# Tuning a minibinder against TrmO

The target is TrmO, a bacterial tRNA methyltransferase, and the sequence used here may cover just one domain. Its binding site combines an exposed tryptophan, a hydrophobic patch and loops rich in glutamate.

Target sequence: MSDYKIRPIGWVRSPLKERHEAPHQGRRAGVEAELIIEEVVLQGLEGIQTGDKLFVLCWLHMADRKTLRVHPKGNPAIPKRGVFATRSPDRPNPIGLCLVDVLAVEGPVLKVRGLDAVDGTPIVDLKPYICSLDT

Starting minibinder, 90 residues: GSPGELSDEELDARAKEIATPRPGESPREFQRRQLEGMQEVRRRLRAKYKGMDPEDPEYRRAYRRDLAHIIKRFLKQFRKQERERRRQQQ

Modelled complex:
Amino acid sequence: MSDYKIRPIGWVRSPLKERHEAPHQGRRAGVEAELIIEEVVLQGLEGIQTGDKLFVLCWLHMADRKTLRVHPKGNPAIPKRGVFATRSPDRPNPIGLCLVDVLAVEGPVLKVRGLDAVDGTPIVDLKPYICSLDT
Amino acid sequence: GSPGELSDEELDARAKEIATPRPGESPREFQRRQLEGMQEVRRRLRAKYKGMDPEDPEYRRAYRRDLAHIIKRFLKQFRKQERERRRQQQ
């Protein structure tokens, strides 16, 4: 049996300290956070600039990983759909996808806006938003 | 003391060097050099905890606390350089 290992590349530092603050849509829009990147992969930040948009892929460790069908938007009045047709955090590999704005590049620290992950959330990858590919 | 640990004075001197653009250095070359410099500093921090299990929660907390201290001192130098650049933008 083969395993494919994913190693976190860093973690989130955020004023959001606990889970009950993270799901507060609207009230945490525009939350500023820092991406702290692991030493061995720091060179991967080369080329990221203030003003960039960036996809942050996080590991959502509290998810129910056995879920394959969900009610869209958590609304039980809507029939369940397959999890891959949704962005539910409850999924076999609970990778959160968040588009953020890069507010500052302060050496090895990226200051970003729009990331609602709680403090300490592992980061598994970063990808640039590229208008010609993502629109 | 701990092998590879930098004093606060040594850390500040490295942070100033890392944060200061060099004559003729492109913005991309500057960013690369900053990342390499921080990588070296963080490698020394890792050496301080060489005998500890990386999965130990106490190691993770201690490492992250020390790293936050290092980052705080580095950011102070970086922001000082930004203020000087803004003051001279005319």

Two binder helices meet this site. On helix 2, Gln31 hydrogen-bonds to the target backbone, Leu35 rests against target Leu45, and arginines pair with target Glu39 and Glu46. Helix 3 stretches from target Trp11 to Glu106.

All structures and binding outcomes here come from computer prediction, and none from the bench. Each mutant adds a few swaps to the running best, initially the starting design.

## 1. Would p.Arg32Lys/p.Arg64Thr be preferred over the running best?

No, the starting design is predicted to bind better. Binder Arg32 forms a salt bridge with target Glu46, and binder Arg64 lies against target Trp11. Shorter side chains may serve these partners less well, but the mutant has no reliable placement on the target to show it.

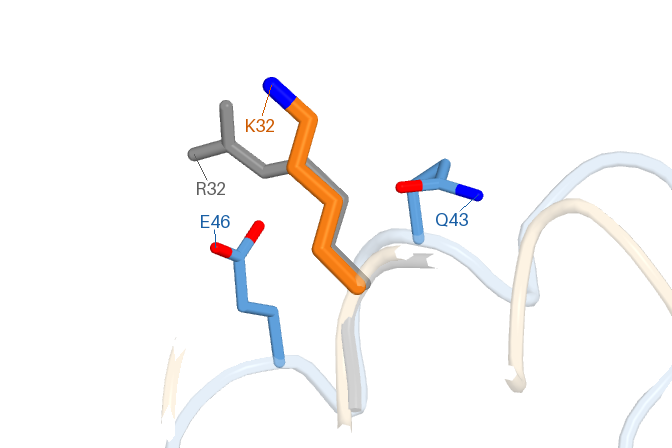
The p.Arg32Lys swap near target Gln43 and Glu46, with the old side chain gray, the new one orange and target residues blue. Throughout, dashed lines are the polar contacts of just the one model drawn; the text follows the consensus of the predictions, so the two can differ.

## 2. Following p.Leu35Ala/p.Arg79His, how does the binder compare?

Predicted binding is worse. Alanine removes most of the side chain that meets target Leu45 and Glu46, while histidine, shorter and usually neutral, is unlikely to keep the salt bridge to target Glu106. Either could matter, though the mutant's position is too uncertain to tell.

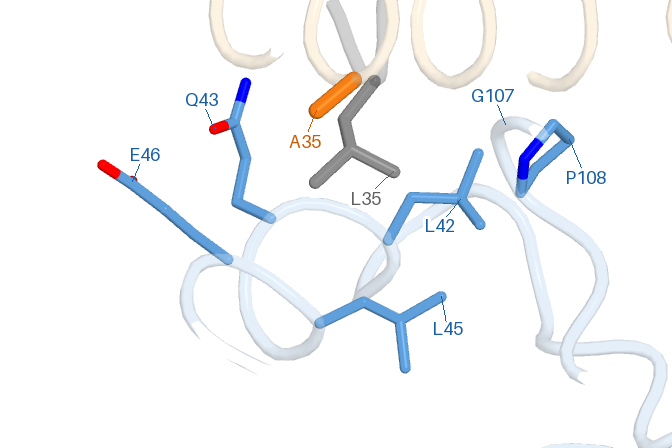
The p.Leu35Ala swap, overlaid on the earlier design's pose, near target Leu42, Leu45 and Glu46.

## 3. Does p.Arg32Tyr/p.Leu35Val/p.Phe78Tyr loosen the binder's hold?

Yes, the modelled hold is reduced. Binder position 32 loses the charge that pairs with target Glu46, position 35 gets shorter, and the ring beside target Glu106 gains a hydroxyl. No dependable bound structure emerges, so lost charge and reach are only plausible causes.

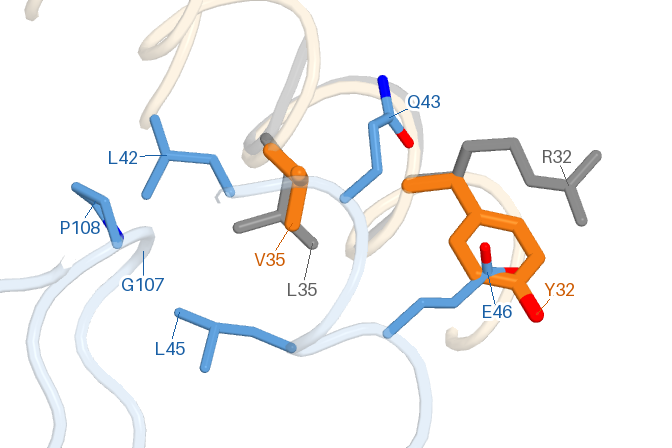
The p.Leu35Val and p.Arg32Tyr swaps, overlaid on the earlier design's pose, near target Leu45 and Glu46.

## 4. Will TrmO be bound less tightly after p.Arg42Met/p.Ala68Leu?

No, it is predicted to be bound far more tightly, and this mutant becomes the running best. On helix 2, Arg42 hydrogen-bonds to the backbone of target Ile37. Methionine gives up that bond, stays against target Glu39 and reaches Pro108.

On helix 3, Ala68 has no lasting contact, whereas leucine meets target Arg13. Binder Leu35 and Ile71 also pick up target Leu42 and Pro108, respectively. Better hydrophobic packing probably explains the gain, though neither swap can claim it alone.

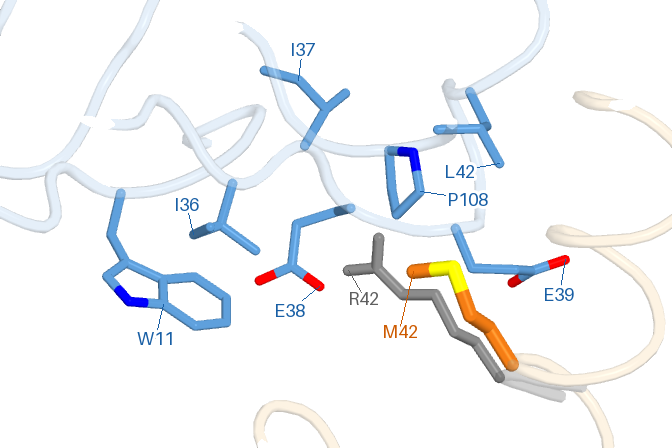
The p.Arg42Met swap among target Ile37, Glu39 and Pro108.

## 5. Would p.Arg64Met/p.Leu75Arg be favored for engaging the target?

No, predicted binding is about the same, and the swaps are dropped. Binder Met64 touches target Trp11 as arginine does. Binder Arg75 keeps leucine's contact with target Glu106 and adds salt bridges to it and Glu34, but also approaches the positive target Arg13, which may offset the benefit.

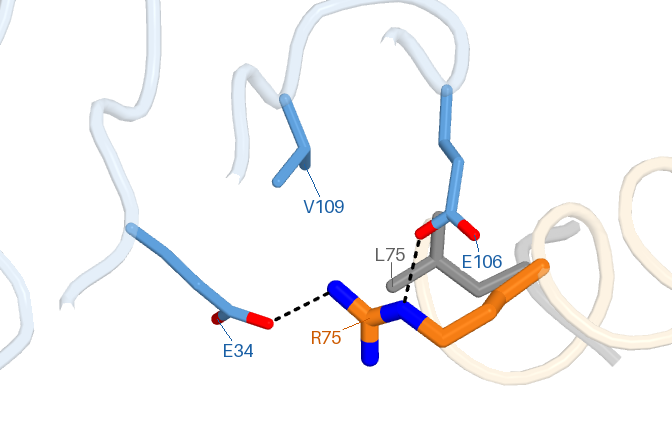
The p.Leu75Arg swap beside target Glu34, Glu106 and Val109.

## 6. How does p.Leu35Arg/p.Met38Leu compare with the running best?

It is predicted to bind worse. Binder Leu38 preserves the contact with target Pro108, while binder Arg35 pairs with target Glu46 but leaves Leu45. Binder Gln31 also loses its backbone hydrogen bonds to target Gly47 and Ile48. The new salt bridge seems poor compensation for a disturbed fit along this loop.

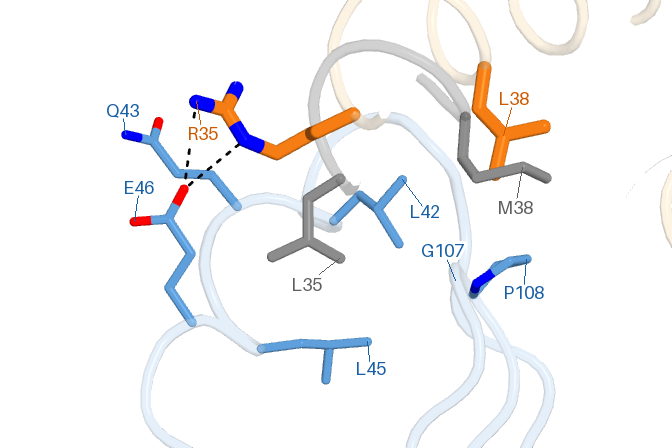
The p.Leu35Arg and p.Met38Leu swaps near target Leu45, Glu46 and Pro108.

## 7. Does p.Arg64Tyr/p.Leu67Met weaken the grip on TrmO?

Yes, the computed grip weakens. Both new side chains still touch target Trp11, and tyrosine adds a hydrogen bond to it. The cost may lie elsewhere, since binder Leu35 loses target Leu42 and binder Ile71 loses target Val109.

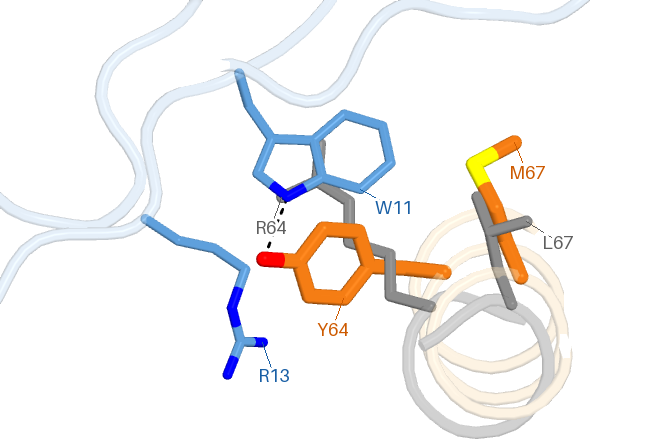
The p.Arg64Tyr and p.Leu67Met swaps beside target Trp11 and Arg13.

## 8. Will binding be looser after p.Gln31Phe/p.Phe78Lys?

No, it is expected to be about equally tight, so the running best stands. Binder Phe31 trades backbone hydrogen bonds for packing against target Leu45 and Val105. Binder Lys78 does the reverse, giving up packing on target Glu106 and Gly107 to bond with the Val105 backbone. The two trades may roughly cancel.

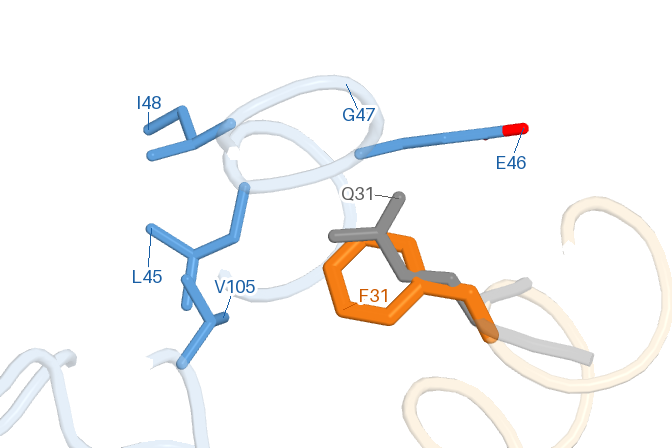
The p.Gln31Phe swap among target Leu45, Gly47, Ile48 and Val105.

## 9. Would p.Met38Gln/p.Arg64Leu/p.Leu75Arg beat the running best?

No, the running best has better predicted binding. Binder Arg75 again bridges target Glu34 and Glu106, and binder Leu64 stays on target Trp11. Polar Gln38, however, meets target Gly107 where the binder's methionine meets Pro108. That lost hydrophobic contact is one suspect among three simultaneous changes.

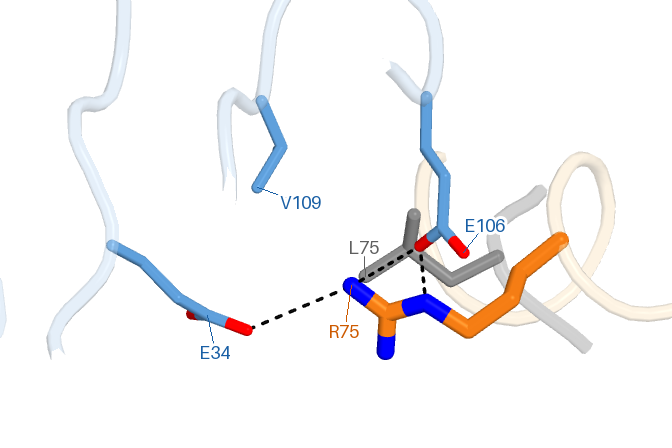
The p.Leu75Arg swap with target Glu34, Glu106 and Val109.

## 10. Following p.Leu35Tyr/p.Gln39Tyr, how does binding fare?

It is predicted to be far worse. Binder Tyr35 leaves target Glu46 and bonds to the Gly107 backbone, while binder Tyr39 forfeits glutamine's hydrogen bonds to target Glu39 and Gln43. The salt bridge from binder Arg43 to target Glu39 goes too. Two bulky rings may unsettle helix 2's polar contacts, despite some new contacts nearby.

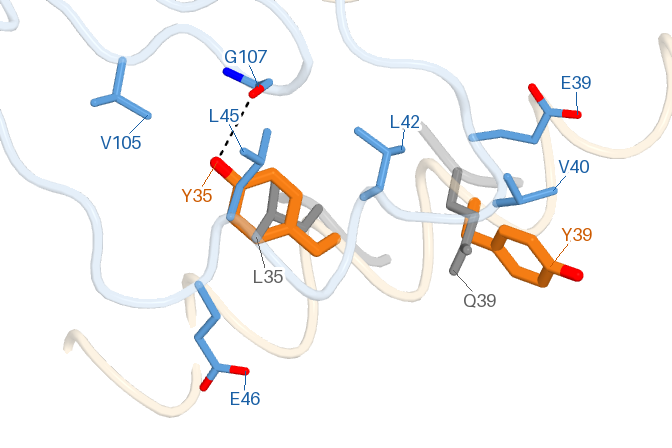
The p.Leu35Tyr and p.Gln39Tyr swaps near target Glu39, Leu42, Leu45 and Gly107.

## 11. Does p.Gln31Leu/p.Leu67Phe/p.Arg79Ile reduce the binder's hold?

Yes, the predicted hold falls sharply. Leucine cannot make binder Gln31's side-chain hydrogen bonds, isoleucine cannot form a salt bridge with target Glu106, and phenylalanine adds bulk beside target Trp11. The mutant cannot be placed with confidence, so its contacts offer no explanation.

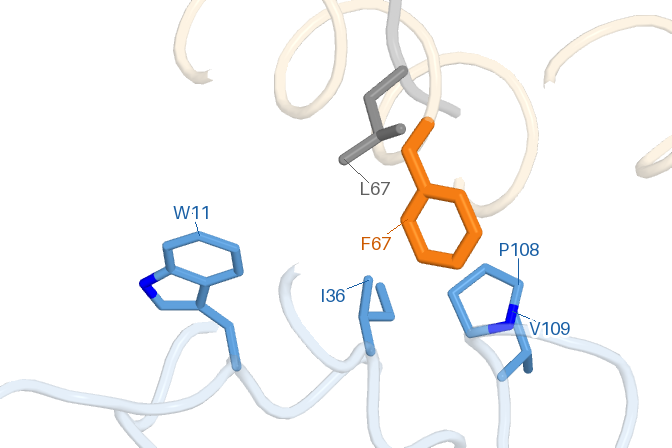
The p.Leu67Phe swap near target Trp11 and Ile36.

## 12. Will TrmO be held less tightly after p.Arg28Asn/p.Leu35Met?

Yes, less tightly in the prediction. Binder Arg28 only grazes target Glu46, and asparagine finds no stable partner. Binder Met35 keeps target Leu42 but loses Leu45 and Glu46, and binder Gln31 again sheds its backbone bonds. Leucine's branched shape may matter here as much as its hydrophobicity.

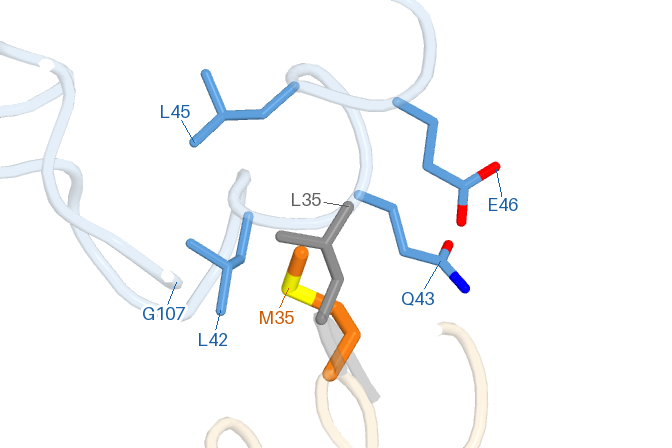
The p.Leu35Met swap beside target Leu42, Leu45 and Glu46.

## 13. Would p.Arg43Lys/p.Arg79Phe be the preferred partner for TrmO?

No, the running best is expected to bind better. Binder Lys43 and Phe79 still touch target Glu39 and Glu106, respectively, but both arginine salt bridges disappear. Simple contact with these acidic side chains seems worth less than charge pairing.

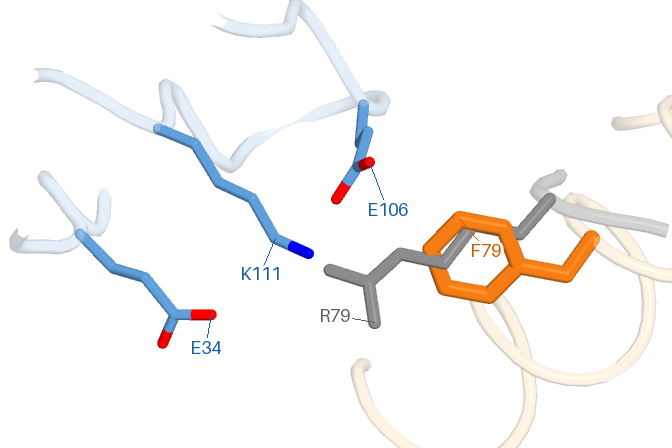
The p.Arg79Phe swap near target Glu34, Glu106 and Lys111.

## 14. Where does p.Arg28Lys/p.Gln39Phe/p.Leu68Ile leave the binder?

Its modelled binding is worse. Binder Lys28 makes no persistent contact, and binder Ile68 meets target Arg13 as leucine does. Binder Phe39 loses glutamine's hydrogen bonds, and the salt bridge from binder Arg43 to target Glu39 breaks. The echo of mutant 10 suggests that rings suit position 39 poorly.

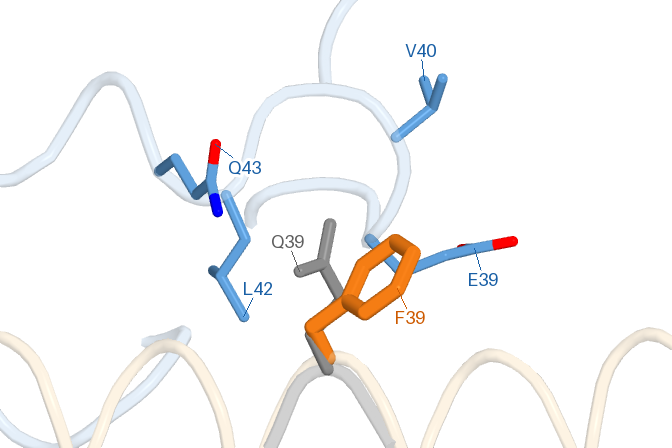
The p.Gln39Phe swap beside target Glu39, Val40 and Gln43.

## 15. Does p.Arg64Trp/p.Phe74Tyr loosen the hold on the target?

No, the predicted hold becomes firmer, making this the running best. Binder Trp64 touches target Arg13 as well as Trp11. Binder Tyr74 settles against target Pro108, where phenylalanine has no consistent contact. Aromatic rings often pack well on arginine and proline, so either swap could help, even as binder Leu67 slips off target Trp11.

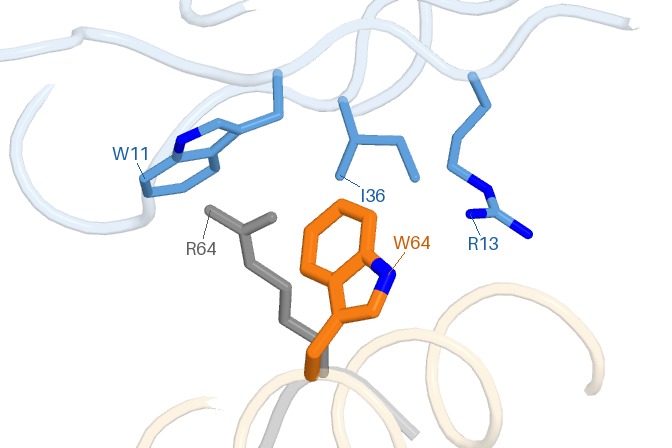
The p.Arg64Trp swap with target Trp11, Arg13 and Ile36.

## 16. Will binding be less tight after p.Glu36Lys/p.Trp64Arg/p.Leu75Arg?

No, it is computed to be tighter, and all three swaps carry forward. Binder Arg75 retains leucine's packing on target Glu106 and Val109 while adding salt bridges to Glu34 and Glu106. With arginine restored at 64, binder Leu67 and Leu68 join it on target Trp11. Binder position 36 merely brushes target Gln43 before and after, though lysine may suit the acidic surroundings.

Arg75 also appears in a tie and a loss, mutants 5 and 9, so its salt bridges alone do not guarantee a gain.

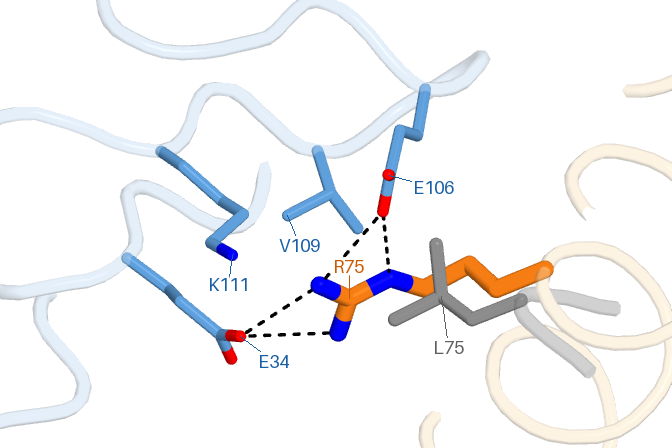
The p.Leu75Arg swap among target Glu34, Glu106, Val109 and Lys111.

## 17. Would p.Arg43Gln/p.Arg64Leu/p.Arg75Lys be favored over the running best?

No, the running best is predicted to bind better. Binder Gln43 loses the salt bridge to target Glu39, and binder Leu64 drifts off target Trp11. Binder Lys75 still pairs with target Glu34, but loses its bridge to Glu106 and nears the positive Arg13. Any of these losses could contribute.

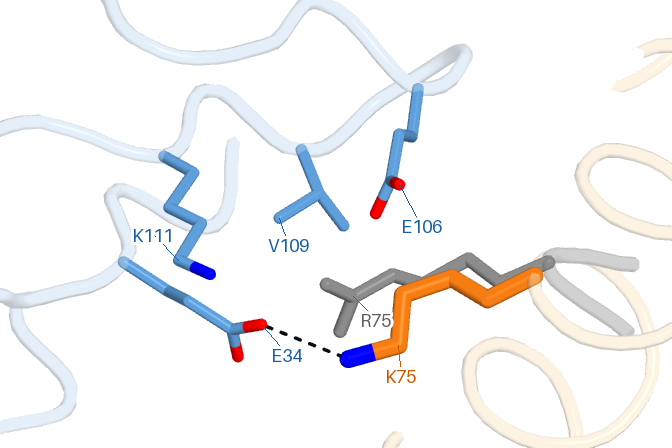
The p.Arg75Lys swap near target Glu34, Glu106 and Val109.

## What TrmO wants from a binder

The overall best is mutant 16, which differs from the start by p.Glu36Lys/p.Arg42Met/p.Ala68Leu/p.Phe74Tyr/p.Leu75Arg. It is predicted to bind far better than the starting design, with a confidently modelled interface.

Final sequence: GSPGELSDEELDARAKEIATPRPGESPREFQRRQLKGMQEVMRRLRAKYKGMDPEDPEYRRAYRRDLLHIIKRYRKQFRKQERERRRQQQ

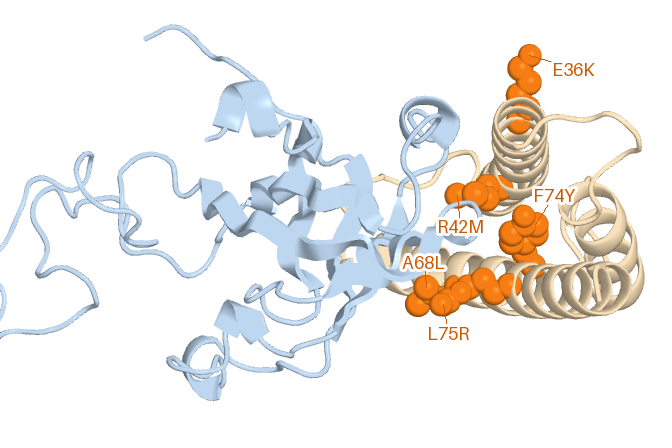
The final complex, with the target pale blue, the binder pale orange and side chains that differ from the start as orange spheres.

The predictions favor a hydrophobic center. Binder Met38, Met42, Ile71 and Tyr74 gather around target Pro108, while binder Arg64, Leu67 and Leu68 cover target Trp11. Leucine is preferred at binder position 35, against target Leu42 and Leu45: every mutant replacing it fares worse, although always alongside other swaps.

Around that center, they favor specific polar partners. Binder Gln31 and Gln39 hydrogen-bond to the target backbone, though one mutant with Phe31 manages a tie. Arginines at binder positions 32 and 43 pair with target Glu46 and Glu39, and those at 75 and 79 serve target Glu106, with 75 also reaching Glu34.

The predictions discourage reshaping binder Leu35, putting an aromatic ring at position 39, or replacing the salt-bridging arginines, even with lysine.